The target is a Crp/Fnr family transcriptional regulator from Lysinibacillus.

Target sequence: MNCQKQYCFSKVPIFQHLKAHEMEEISHIITHHHFDKGEIILLAGDRKKKLFIVRYGRAKVSHISTDGREYVMRVLEAGEFFGDVTLFNNEPQKSTVEALEKTEICSLDGEELMKILAGTPVTLFHMLAQLSSRLEETENQLSEAVSKEVSERLAAFVLKSAATAGSDTFLLTLTKKDLASLLNTTRETLSRRLSAFQKEGYIEMTGKRIIIKNYDALENLL

Starting minibinder sequence: SDYFDSLIEFILSLLKEIGASEEFIKEIEEVAKSAKDDISPSEALKEIVKIFKRWLEEEEAKQ

In silico complex, binder last:
Amino acid sequence: MNCQKQYCFSKVPIFQHLKAHEMEEISHIITHHHFDKGEIILLAGDRKKKLFIVRYGRAKVSHISTDGREYVMRVLEAGEFFGDVTLFNNEPQKSTVEALEKTEICSLDGEELMKILAGTPVTLFHMLAQLSSRLEETENQLSEAVSKEVSERLAAFVLKSAATAGSDTFLLTLTKKDLASLLNTTRETLSRRLSAFQKEGYIEMTGKRIIIKNYDALENLL
Amino acid sequence: SDYFDSLIEFILSLLKEIGASEEFIKEIEEVAKSAKDDISPSEALKEIVKIFKRWLEEEEAKQ
Repeated sequence: MNCQKQYCFSKVPIFQHLKAHEMEEISHIITHHHFDKGEIILLAGDRKKKLFIVRYGRAKVSHISTDGREYVMRVLEAGEFFGDVTLFNNEPQKSTVEALEKTEICSLDGEELMKILAGTPVTLFHMLAQLSSRLEETENQLSEAVSKEVSERLAAFVLKSAATAGSDTFLLTLTKKDLASLLNTTRETLSRRLSAFQKEGYIEMTGKRIIIKNYDALENLL
Repeated sequence: SDYFDSLIEFILSLLKEIGASEEFIKEIEEVAKSAKDDISPSEALKEIVKIFKRWLEEEEAKQ
């Protein structure tokens, strides 16, 4: 009595709409793997063309730099898949996947996945929806990282400009386009940061005139 | 990006294999092309997901 095999993958979102016959066929080609907290599920550099799916548990996706620092890029929850980079790009995995708790992973060879997608377009739809959400999340994370760095660079620019002027008031002689370029950012991001500085009371702006209202707040951003 | 381009190529190849109409394939191609100049890859993928959902509903209605 091993109905747990069918039960195990029937709750995975990309397979939830499959017919009983299709579920039975997939049950013969899925491999199950179990990991304890801290175990490596997939190592950066792996070249095997497989789709991996978190059936239960959680895992982190990280980049480990040459100096050993870990940069966590995202957390994978139950129902999410990974390994798609190698499947679509024929490039080695760029990130390491590590279990954050007791985790079960289903794996599926890329060739078998292609057969499933060709026979069940609804599976492809669900995969695309998950990828769309993931890509948007990554773009949002990148935008936030640039904004934090821009805030530090903007604070430094404002403090230096006031010191050069010998006053807590100075004229911004650069256009916002040129200032954004100097600070290695976009005009839109610069405008948002300037507005945030004003709203929080760090500075006041009237035309091109900037008045520092709170030096400590700006210095704390450095 | 190389990932987005590769994903689009994969989708189009699969759609051609299953016999999707040229009109549908062109619609996907046009949205994917806009990711180069007009919208972000994530916005383009969102539109493709919407187009694909509509297509699935239309295919089911033919049954």

All structures and effects described here come from computer predictions, and none is confirmed by experiment.

## Candidate 1

The binder replacements Leu45 to Val and Leu56 to Ser, placed in the starting design, shift predicted binding sharply for the worse. Both sit in helix 3. Val45 trades the target's Leu131 for Leu135. Leu56 covers the target's Pro121, Val122 and Phe125, whereas small, polar Ser only grazes Val122, probably leaving a greasy patch exposed. The starting design remains the current lead.

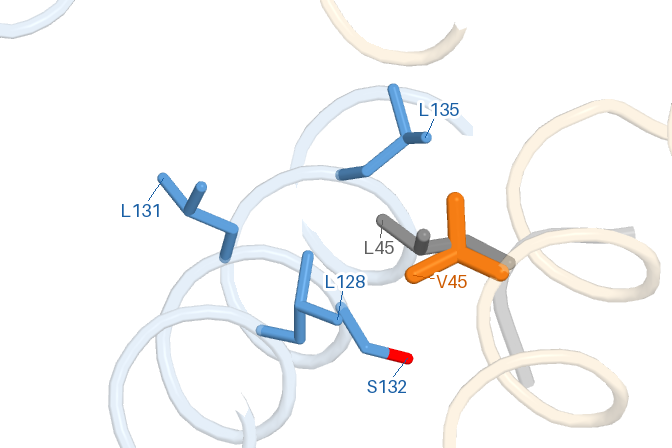
Leu45 to Val near target Leu131, Ser132 and Leu135, with the old side chain gray, the new one orange and target residues blue. Only one of the repeated predictions is pictured each time, with dashes for its possible hydrogen bonds; only those that persist from model to model count as bonds in the text.

## Candidate 2

Grafting Phe10 to Tyr and Pro41 to Glu onto the current lead improves its predicted grip. In helix 1, Tyr10 keeps Phe's contacts with target Phe88, Met114 and Leu117, while Glu41 barely reaches the target. The contacts do not explain the gain, though removing proline may steady helix 3. Both replacements are carried forward.

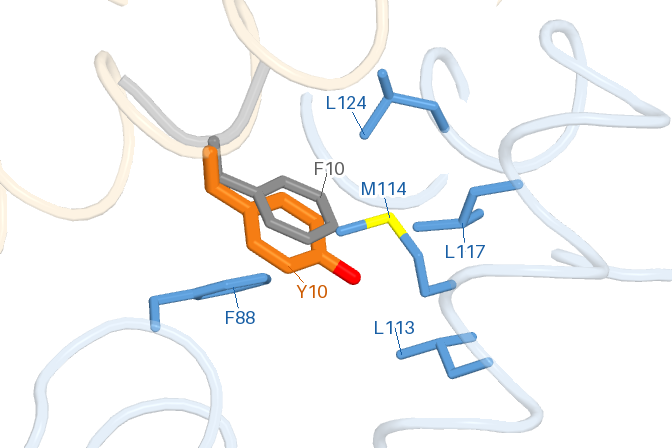
Phe10 to Tyr beside target Phe88, Met114 and Leu117.

## Candidate 3

With Glu43 to Leu and Leu45 to Pro, predicted binding is greatly reduced. The model cannot place this binder reliably, so its contacts are unknown. Although Leu43 removes a negative charge near target Glu188, proline lacks a backbone hydrogen-bond donor and may distort helix 3 where Leu45 meets target Leu131 and Ser132. Neither replacement is kept.

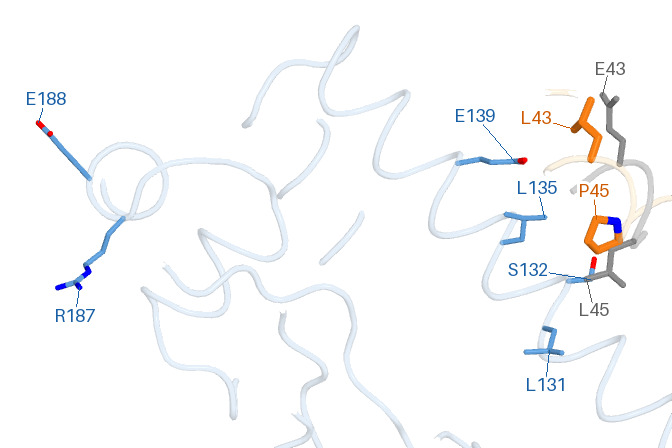
Glu43 to Leu and Leu45 to Pro, with target Leu131, Ser132 and Glu188.

## Candidate 4

The model says Leu14 to Phe with Phe52 to His greatly weakens the interface. Phe14 adds target Met114 to its neighbors, but binder Tyr10 loses target Leu117, which may signal crowding. His52, smaller and more polar than Phe, gives up the target's Pro121 and Leu128 and probably suits this nonpolar surface poorly. The current lead stands.

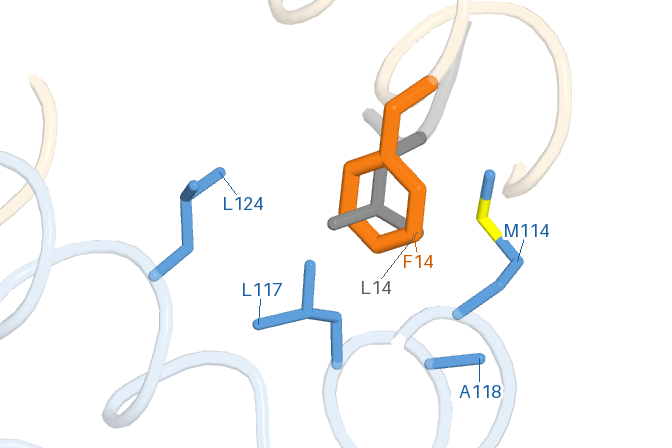
Leu14 to Phe among target Met114, Leu117, Ala118 and Leu124.

## Candidate 5

A binder with Tyr10 to Trp and Leu45 to Thr is a weaker predicted hit than the current lead. Trp10 keeps the old contacts and extends to target Leu124. Thr45, like Val before it, exchanges target Leu131 for Leu135, suggesting that short, branched side chains lack the reach needed here. Either replacement could be responsible, and both are dropped.

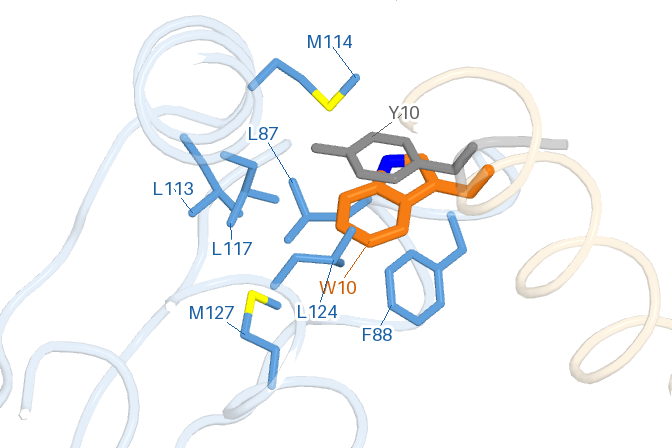
Tyr10 to Trp with target Phe88, Met114, Leu117 and Leu124.

## Candidate 6

Predicted binding with Ser40 to Asp and Leu56 to Val worsens greatly. In the binder's loop, Ser40 hydrogen-bonds to target Glu188; Asp loses that bond and brings a negative charge near target Glu139, where repulsion is likely. Val56 retains only target Val122, so being nonpolar seems insufficient without leucine's length. The current lead is unchanged.

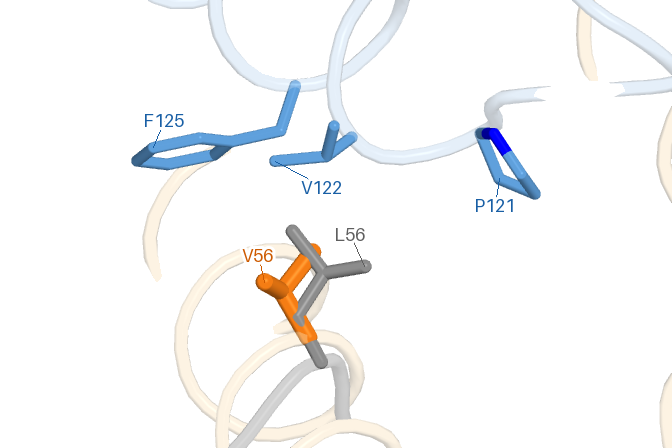
Leu56 to Val facing target Pro121, Val122 and Phe125.

## Candidate 7

Leu14 to Arg and Glu17 to Asp, placed in the current lead, shift predicted binding far in the unfavorable direction. Arg14 loses target Leu117 and brings a charge into nonpolar surroundings, which is probably costly. Asp17 loses Glu's faint touch on target Met114. Nearby, binder Tyr10 and Ile18 let go of target Leu117 and Ala118, respectively. Both replacements are discarded.

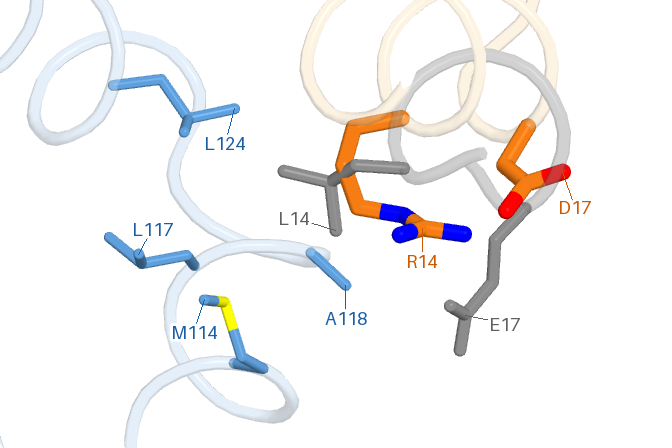
Leu14 to Arg and Glu17 to Asp near target Met114, Leu117 and Ala118.

## Candidate 8

Grafting Leu7 to Ala and Trp55 to Asp onto the current lead greatly loosens its predicted grip. Leu7 spans the target's Phe88, Leu128 and Leu131, but Ala reaches only Phe88. Asp55 abandons target Pro121, against which the Trp ring rests. Lost hydrophobic burial on both helices is the likely cause, and neither replacement is retained.

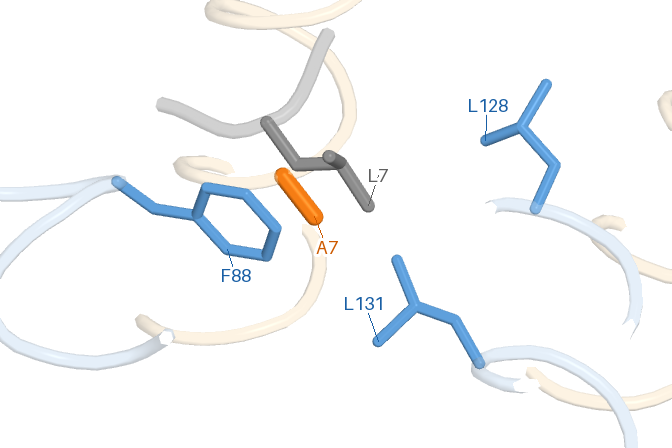
Leu7 to Ala opposite target Phe88, Leu128 and Leu131.

## Candidate 9

After Tyr3 to Ser and Glu17 to Asp, predicted binding is much reduced. Tyr3 both hydrogen-bonds to target Asp84 and lies against Asp84, Val85 and Phe88. Ser keeps a hydroxyl but lacks the ring that positions it, and merely brushes target Asn89. Asp17 again makes no lasting contact. The tyrosine looks like the larger loss, though it is not tested alone. The current lead stays.

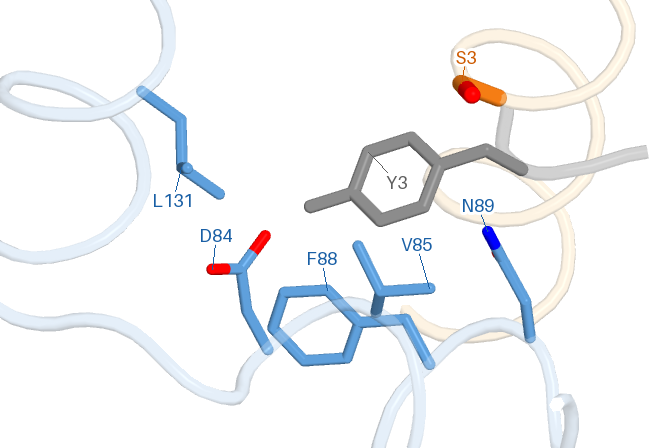
Tyr3 to Ser beside target Asp84, Val85, Phe88 and Asn89.

## Candidate 10

The model says Tyr10 to Phe with Phe52 to Val weakens the interface. Phe10 restores the starting residue and touches the same target residues as Tyr. Val52 keeps only target Phe125, losing Pro121, Leu124 and Leu128. A broad ring probably fills this site better, though the reversal at position 10 may also contribute. Neither is adopted.

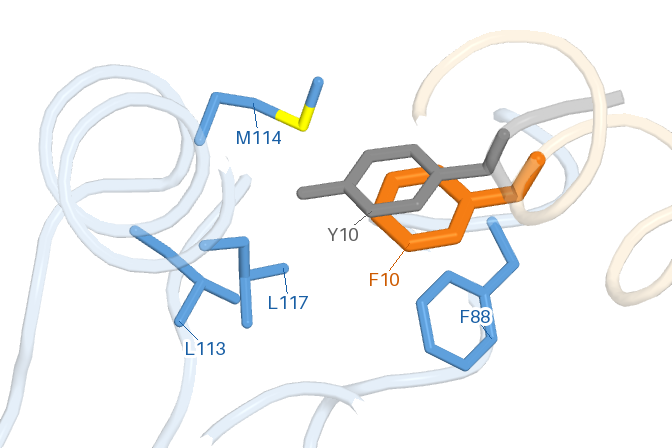
Tyr10 to Phe with target Phe88, Met114 and Leu117.

## Candidate 11

A binder with Leu7 to Phe and Ser42 to Gln is a far weaker predicted hit. Phe7 meets the same target residues as Leu, although its rigid ring may fit less well. Gln42 spreads across target Leu135, Glu136 and Glu139 but loses serine's hydrogen bond to Glu139. Touching more surface need not mean fitting better. The current lead is retained.

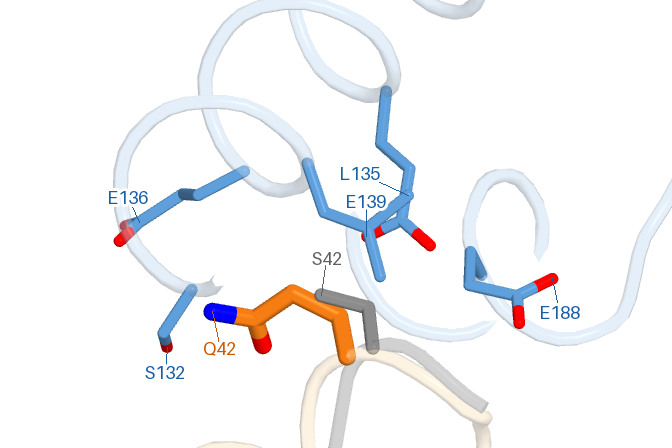
Ser42 to Gln near target Leu135, Glu136 and Glu139.

## Candidate 12

Predicted binding with Leu14 to Val and Glu17 to Arg improves. Val14 keeps target Leu117 and Leu124 while exchanging Ala118 for Met114. Arg17 settles against target Met114 and Ala118, where Glu hardly makes contact. The smaller Val may leave room for arginine's long aliphatic stem, so the two could cooperate, but neither is tested alone. This candidate becomes the current lead.

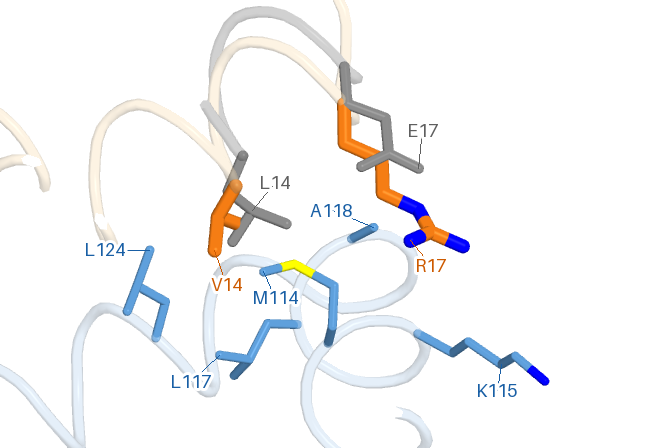
Leu14 to Val and Glu17 to Arg with target Met114, Leu117, Ala118 and Leu124.

## Candidate 13

Leu7 to Val and Tyr10 to Val, placed in the current lead, shift predicted binding steeply downward. Val7 still meets target Phe88 and Leu131, but Val10 loses Leu117, and binder Val14 and Arg17 both slip off target Met114. The ring at position 10 may help seat this whole stretch of helix 1. Both replacements are dropped.

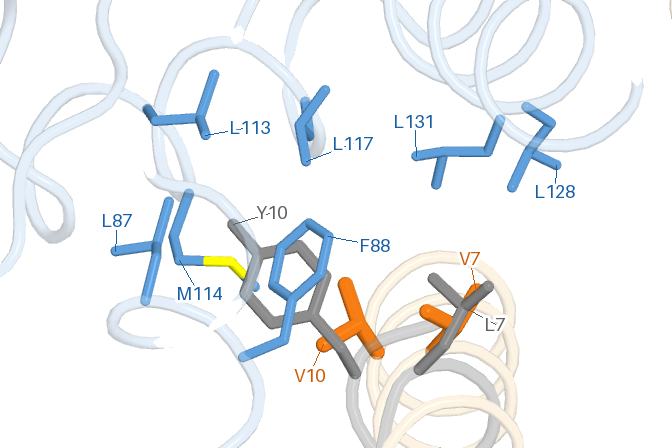
Leu7 to Val and Tyr10 to Val near target Phe88, Met114, Leu117 and Leu131.

## Candidate 14

Grafting Val49 to Ile and Leu56 to Ile onto the current lead loosens its predicted grip. Ile49 keeps target Phe125 and Leu128 but loses Ala129, despite being larger. Ile56 only skims target Pro121, Val122 and Phe125. Because Ile and Leu are isomers, that looser packing suggests shape matters as well as hydrophobicity. The current lead stands.

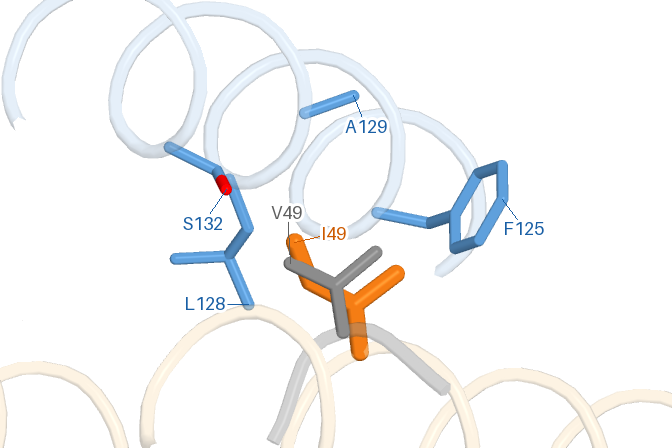
Val49 to Ile against target Phe125, Leu128 and Ala129.

## Candidate 15

After Ser6 to Gly and Lys53 to Arg, predicted binding is about unchanged. Gly6 nearly loses serine's contact with target Phe88 and Asn89, while binder Asp2 gains a backbone hydrogen bond to Asn89. Arg53 rests on target Phe125 as Lys does. These positions seem tolerant, unless opposing effects cancel. The replacements are not carried forward.

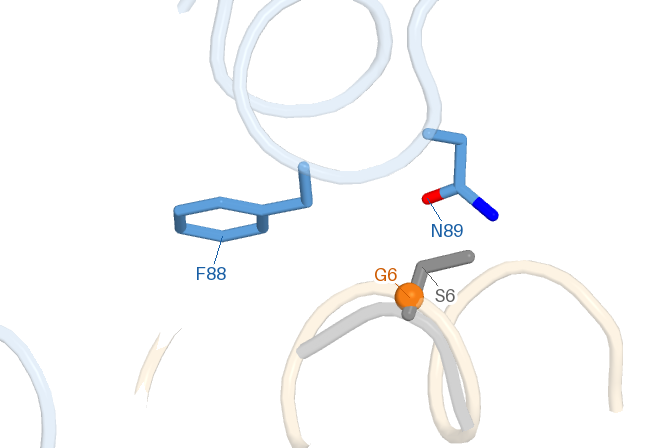
Ser6 to Gly beside target Phe88 and Asn89.

## Candidate 16

The model says Tyr10 to Met with Glu41 to Ala greatly weakens the interface. Met10 trades target Leu117 for Leu124, and binder Arg17 loses target Met114 and Ala118. Position 41 scarcely touches target Leu135 either way. This again hints that a ring at position 10 supports its neighbors, though Ala41 may play a part. Neither replacement is kept.

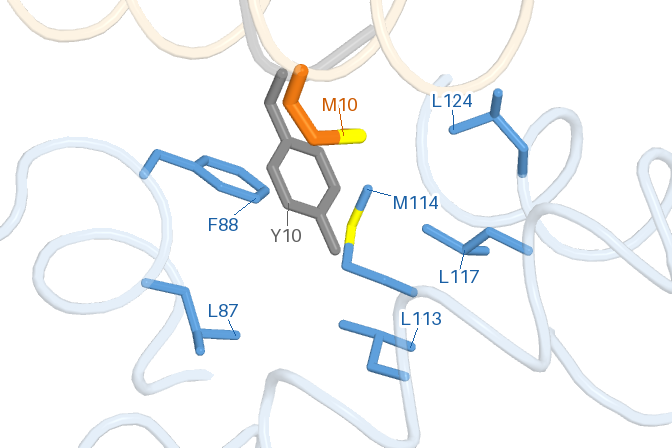
Tyr10 to Met among target Phe88, Met114, Leu117 and Leu124.

## The final design and the target's preferences

Candidate 12 is the best overall, carrying Phe10 to Tyr, Leu14 to Val, Glu17 to Arg and Pro41 to Glu. Its interface is modelled confidently, and its predicted binding is far better than the starting design's.

Final sequence: SDYFDSLIEYILSVLKRIGASEEFIKEIEEVAKSAKDDISESEALKEIVKIFKRWLEEEEAKQ

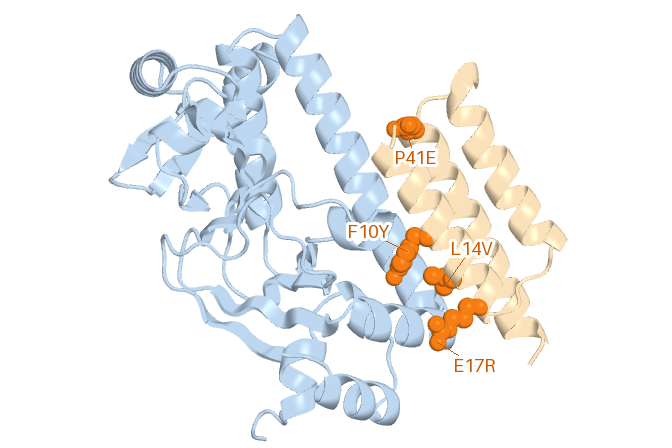
The final complex, with the target pale blue, the binder pale orange and side chains that differ from the start as orange spheres.

The predictions favor a close hydrophobic fit from binder helices 1 and 3, although every comparison involves paired replacements. On helix 1, they favor Tyr3 for packing and a hydrogen bond to target Asp84, Leu7 against target Phe88 and Leu131, and an aromatic ring at position 10, with Tyr in the best design. Compact, nonpolar Val14 pairs with long Arg17 over target Met114.

On helix 3, they favor Leu45 reaching target Leu131, small Val49 against Ala129, and Phe52, Trp55 and Leu56 covering the patch around target Pro121 and Phe125. Near the target's acidic residues, the best design keeps small, polar Ser40 and Ser42, along with Lys46 for a salt bridge to Glu136. Binder positions 6 and 53 appear more forgiving.

The predictions argue against shortening the large hydrophobic side chains, apart from Leu14, and against bulk or charge at position 14, proline within helix 3, and an acidic side chain at position 40 near target Glu139.